# Shaping a nanobody against a regulator of ribonuclease activity B domain

The target is a regulator of ribonuclease activity B domain-containing protein from Actinomycetota, possibly one domain of it: MWLLDRLRKAPPAPAEADRLMLRQLESLGANLTRPRHVLHFLYFADETHARSAAQAIDRAGYEVTVSPPDDEAGPMWSVRAEATRVVDATTVDAFRSWFERVAAEHTGEYDGWEAAAQP

The starting nanobody: QVQLVETGGGLVQAGGSLRLSCVASGGTVSLIRMGWFRQAPGKERDFVAGILRIAEKTYYQDSVKGRFTISRDNAKNTVYLQMNSLKPEDTAVYYCKARIVVTLGSLELEDVWGRGTLVTVSS

Modelled complex:
């Protein structure tokens, strides 16, 4: 009883936030054993870093879009990666680790993922 | 259909403050990034402030830096603009914009605009 009272005291760690997102997908009817469309969002300080990261992401099998800064992102170049993949606890841990590393190596930031609730 | 609705506009004296709110409703959506824009009479719509999904990443037009603060509450799908030290040149219709992902079907990225809220700053 005492342990359950403490579970909601701090913001969730990134891995726990990802677990909450997976549970939300299931609540919307997702079958997590099925491949689904997934998007990943990254931001980089300049075009050179964005395109360098985009090459690495493309070689990993993602469809990649590089976009110049718009006003909401300030000076940041946007990179969006997408794929159709199984998205579950194991694969999410793996791609979060991978995208965070790629972002850091190219002086950027991983801004998370979204996945279709269907199938 | 996703809708953005701005509230909090009105008439205020120069030097005063207002807080604008923008609530996203409708559909199963994620807010990828959000911003405030404004259109003064006879002028083009201009960027004011933007916020990424990670709350500490914010951007401001130079003329509002230090006076305006953008924030978001992801649990409420709401973005705010705190406007302090208002000047007559801040008079405009203020619009909320969001880049969204609709997650219930196929993933699609869209830009959605609110209807606007009028801010009038009198001298």

The site combines a helix (target M21, Q24, L28), strands (including F41, Y43 and acidic E109, D111, E114) and loops (D70 to M76, A116 to Q118). The nanobody meets it with all three binding loops, CDR1 to CDR3, and some framework. Numbering is sequential along each chain.

All structures and binding effects here are predicted by computer, not measured. Each design is compared with the working design, the best so far, and its changes carry forward only if it comes out ahead.

## L to G at position 52

Problem: What happens when this CDR2 side chain is removed?

Solution: The change is expected to reduce affinity. Binder L52 rests against target Y43 and A73, whereas glycine only grazes target D111, probably leaving that surface uncovered.

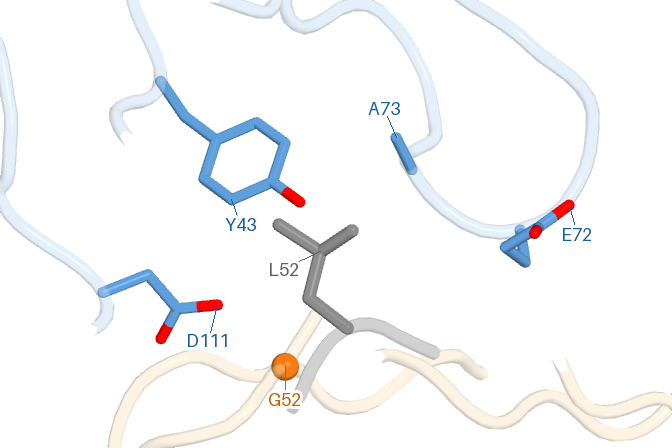
L to G at position 52 near target Y43 and A73, with the old side chain gray, the new orange and the target blue. Only one of the repeated predictions is pictured each time, with dashes for its possible hydrogen bonds; only those that persist from model to model count as bonds in the text.

## T to P at position 28, R to K at 53, I to S at 54

Problem: How do a CDR1 proline and two smaller CDR2 residues fare?

Solution: They come out ahead in the prediction and enter the working design. Binder P28 touches target L28, as threonine did. Binder K53 keeps the salt bridge to target E114, trading a hydrogen bond to W113 for one to D111 and contact with M21. Binder S54 adds a hydrogen bond to target D111. A hydroxyl plausibly suits that acid better than isoleucine, though no change is isolated.

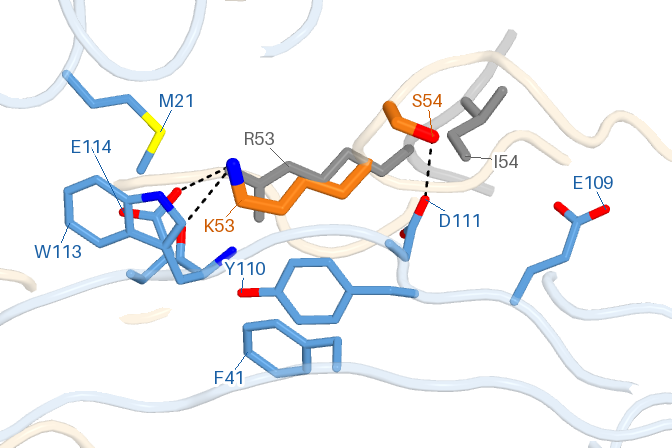
R to K at position 53 and I to S at 54, near target M21, D111 and E114.

## T to L at position 103

Problem: What does a greasier residue do here in CDR3?

Solution: Leucine is expected to enhance affinity and is kept. The backbone hydrogen bond to target A117 remains, while the longer side chain reaches target Q24 and L28. Covering this helix surface likely explains the gain.

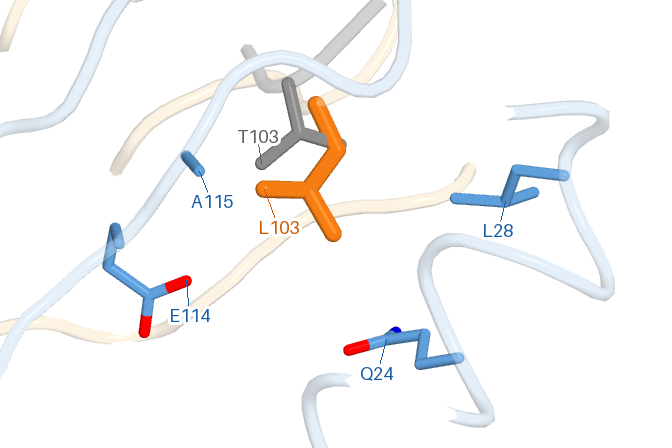
T to L at position 103, near target Q24 and L28.

## Y to N at position 59, L to R at 104, L to Q at 109

Problem: How do three more polar side chains compare?

Solution: This design falls behind in the prediction. Binder Y59 spans target A73 to M76, but asparagine touches only G74. Binder Q109 loses target F41, R104 finds no lasting partner, and L103 loses its hold on target L28 and A117. New contacts elsewhere apparently cannot compensate.

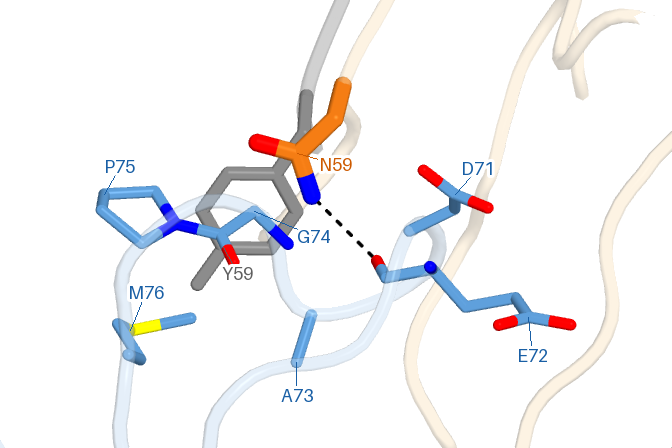
Y to N at position 59, near target A73 to M76.

## P to V at position 28, K to S at 57, L to A at 107

Problem: What follows from changing one residue in each loop?

Solution: Predicted affinity drops. Binder V28 still touches target L28, and S57 replaces the salt bridge to target E109 with a hydrogen bond. Binder L107 covers target H37, L39, A115 and A116, whereas alanine reaches only A116, a plausible source of the loss.

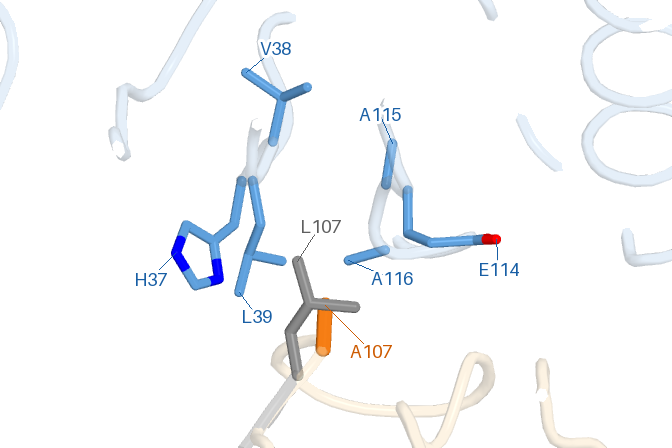
L to A at position 107, near target H37, L39 and A116.

## S to V at position 30, I to E at 32, K to N at 57

Problem: What does rearranging polarity in CDR1 and CDR2 do?

Solution: The changes are expected to reduce affinity. Binder V30 loses serine's hydrogen bond to target E114, and N57 hydrogen-bonds to target E109 without a salt bridge. Binder E32 keeps target F41 and bonds to Y43, but lies near target D111, where like charges may repel.

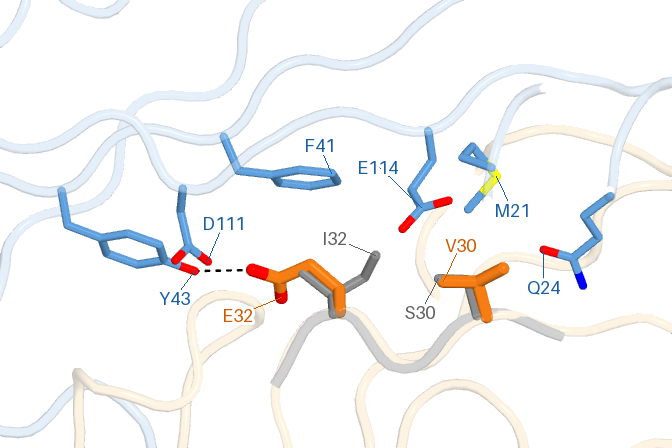
I to E at position 32 and S to V at 30, near target F41, D111 and E114.

## L to Y at position 52, Y to E at 59, L to R at 104

Problem: How do a new ring and two new charges fare?

Solution: They come out far behind in the prediction. Binder Y52 retains only target Y43, E59 retains only P75, and R104 merely brushes L28. Binder R33 also loses its hydrogen bonds to target Y43 and S78, suggesting that the disruption spreads to neighbors.

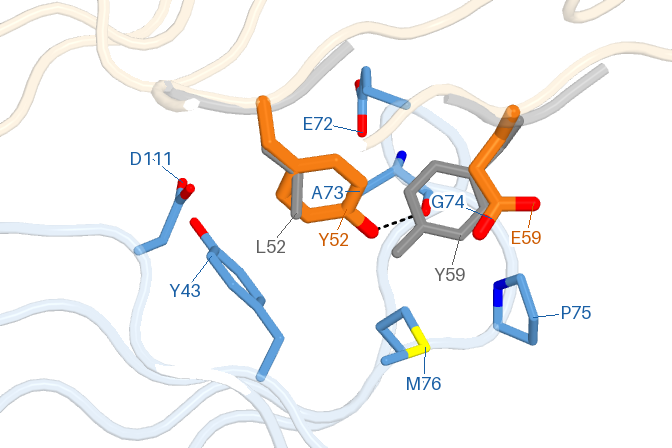
Y to E at position 59 and L to Y at 52, near target Y43 and P75.

## I to F at position 32, L to M at 52, L to D at 103

Problem: What happens when three branched hydrophobic residues are replaced?

Solution: Expected affinity falls sharply, and the nanobody shifts position. Binder F32 loses target F41, while M52 keeps Y43 but trades A73 for E109. Binder D103 loses both the helix and the bond to target A117. Aspartate probably suits target L28 poorly, but the shift obscures individual effects.

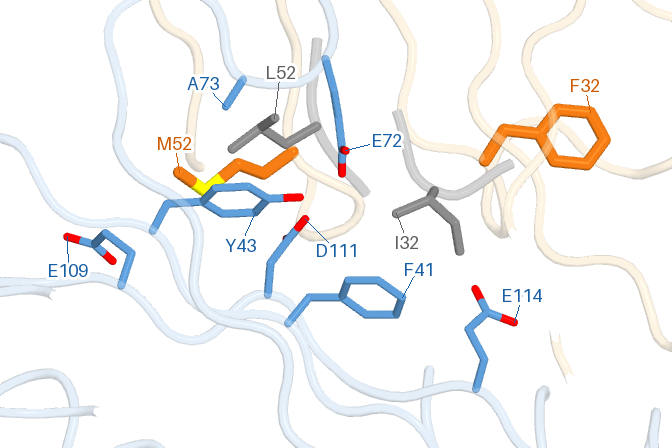
L to M at position 52 and I to F at 32, near target F41 and Y43.

## M to A at position 34, L to G at 104, S to P at 106

Problem: What do two smaller residues and a CDR3 proline do?

Solution: The prediction puts them ahead, making this the working design. All three positions have little target contact before or after. However, binder L107 gains a backbone hydrogen bond to target H37 and contact with E114. Glycine and proline may help shape the loop, though the contacts cannot assign credit.

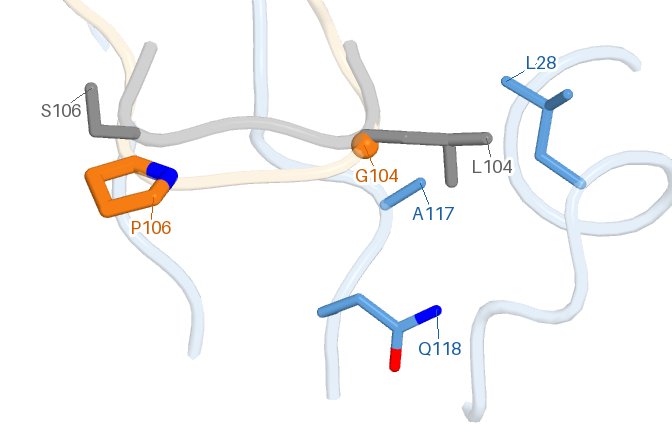
L to G at position 104 and S to P at 106, near target A117 and Q118.

## L to R at position 52, A to G at 55, K to S at 57

Problem: What if CDR2's positive charge moves?

Solution: Predicted affinity is about the same. Binder R52 keeps target Y43, loses A73 and D111, and takes over the salt bridge to E109, possibly offsetting its loss at binder position 57. Binder S57 hydrogen-bonds to that acid, and position 55 stays out of steady contact.

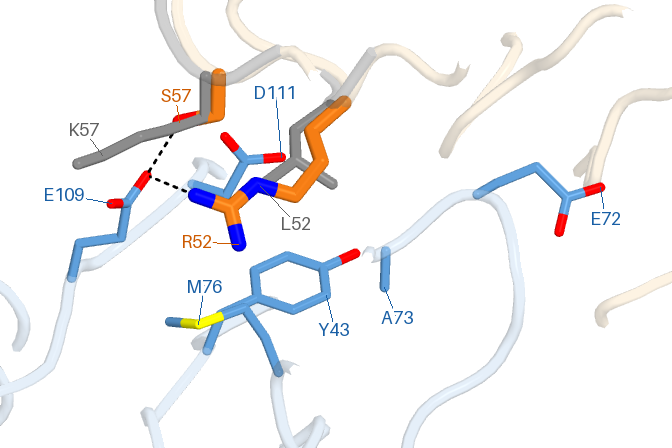
L to R at position 52 and K to S at 57, near target Y43 and E109.

## R to G at position 33, G to L at 50, L to V at 52

Problem: What does redistributing bulk between CDR1 and CDR2 do?

Solution: A large reduction in affinity is expected. Binder R33 hydrogen-bonds to target Y43, pairs with D70 and touches E72 and A73; glycine does none of this. Binder L50 reaches target E72 and A73, and V52 loses A73. Leucine probably cannot replace arginine's polar bonds.

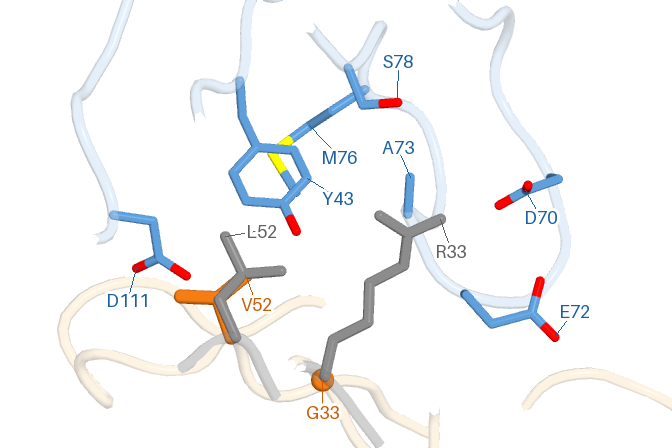
L to V at position 52 and R to G at 33, near target Y43, D70 and A73.

## K to R at position 57, L to A at 107, L to V at 109

Problem: How do arginine and two shorter CDR3 residues compare?

Solution: They come out behind in the prediction. Binder R57 preserves the salt bridge to target E109. Binder A107 keeps target H37 and A116 but loses L39, E114 and A115, while V109 loses F41. Thinner coverage of the strands is the likely cost.

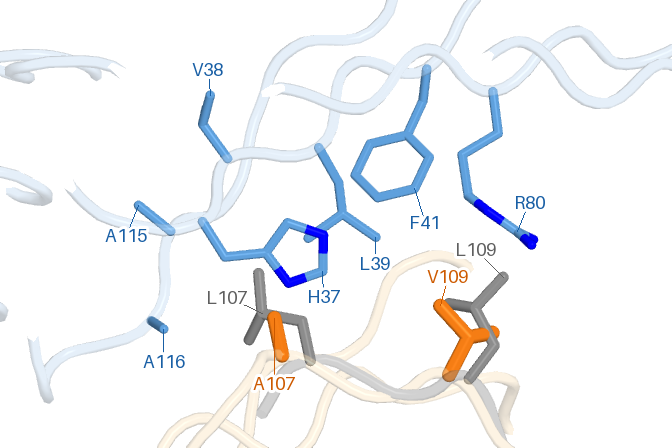
L to A at position 107 and L to V at 109, near target L39 and F41.

## K to F at position 57, Y to F at 59, D to S at 111

Problem: What follows from removing two charges and a hydroxyl?

Solution: The prediction is roughly level. Binder F59 keeps all four loop contacts, suggesting that the ring matters more than the hydroxyl. Binder F57 touches target E109 without a salt bridge, while S111 removes a negative charge near target E72. These effects may be small or may cancel.

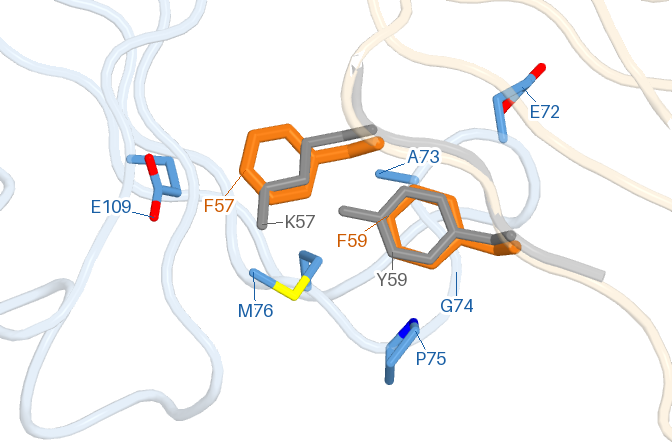
Y to F at position 59 and K to F at 57, near target P75 and E109.

## L to R at position 52

Problem: What does this arginine do alone?

Solution: Expected affinity is essentially unchanged. Binder R52 keeps target Y43 and forms salt bridges with E109 and D111, but loses A73. Lost packing and the cost of stripping water from charges may balance the new bridges.

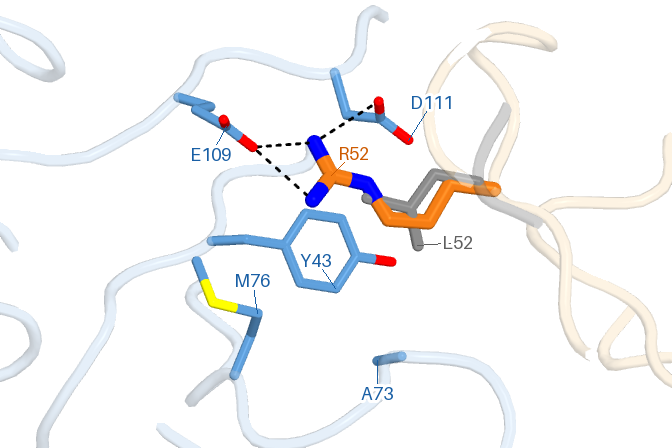
L to R at position 52, near target Y43, E109 and D111.

## K to R at position 53, S to I at 54, L to I at 103

Problem: How do two restored CDR2 residues fare with a CDR3 isoleucine?

Solution: This design trails in the prediction. Binder R53 keeps its salt bridge to target E114 but loses M21, and I54 loses serine's extra hydrogen bond to target D111. Binder I103 retains leucine's contacts, so CDR2 seems the likelier cause.

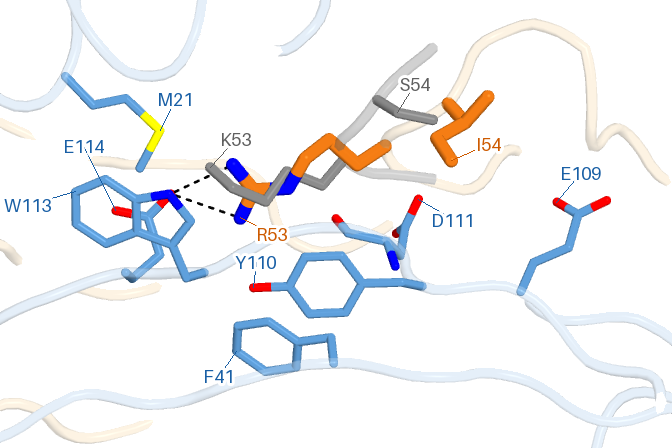
K to R at position 53 and S to I at 54, near target M21 and D111.

## Y to G at position 59, K to Q at 97, L to V at 103

Problem: What does trimming CDR2 and CDR3 do?

Solution: It is expected to reduce affinity greatly. Binder G59 loses the target loop, Q97 loses the salt bridge to target E72, and V103 only skims L28, without the bond to A117. Any of these could contribute.

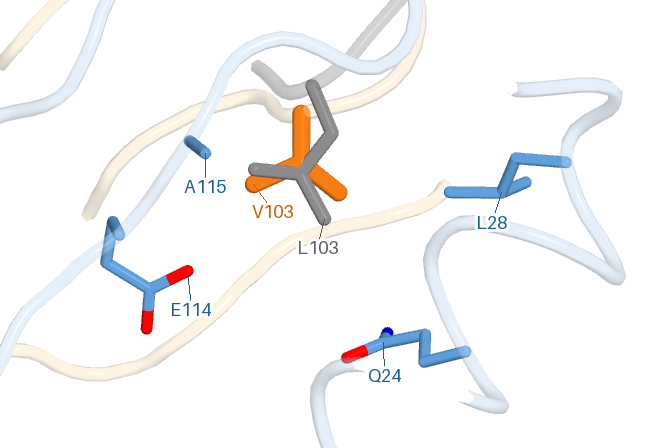
L to V at position 103, near target Q24 and L28.

## What this target wants

The best design, far ahead of the start in the prediction, carries binder P28, A34, K53, S54, L103, G104 and P106: QVQLVETGGGLVQAGGSLRLSCVASGGPVSLIRAGWFRQAPGKERDFVAGILKSAEKTYYQDSVKGRFTISRDNAKNTVYLQMNSLKPEDTAVYYCKARIVVLGGPLELEDVWGRGTLVTVSS

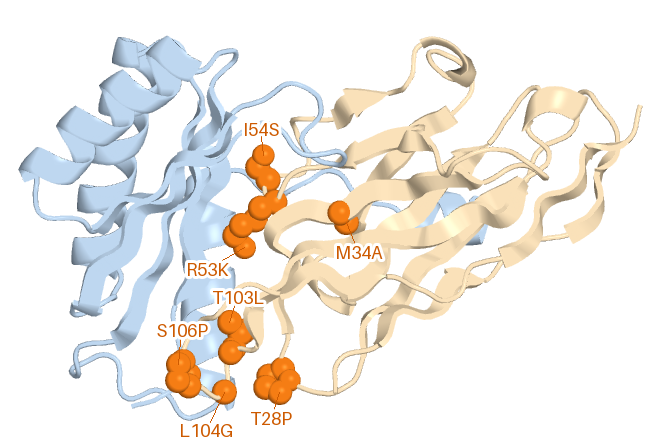
The final complex, with the target pale blue, the binder pale orange and changed side chains as orange spheres.

The predictions favor positive residues facing the target's acids: binder R33 at D70, K53 at E114 and K97 at E72. Small hydroxyls suit binder positions 30 and 54, which hydrogen-bond to target E114 and D111.

They also favor hydrophobic cover: binder I32 and L109 on target F41, L103 on L28, L107 around L39, and an aromatic ring at binder position 59 along target A73 to M76. Binder position 52 takes leucine or arginine against target Y43, position 57 appears adaptable, and G104 with P106 may support the CDR3 loop.

The predictions argue against shrinking the packing residues, removing binder R33, or placing acids at binder positions 32, 59 and 103, although most of this evidence comes from combined changes.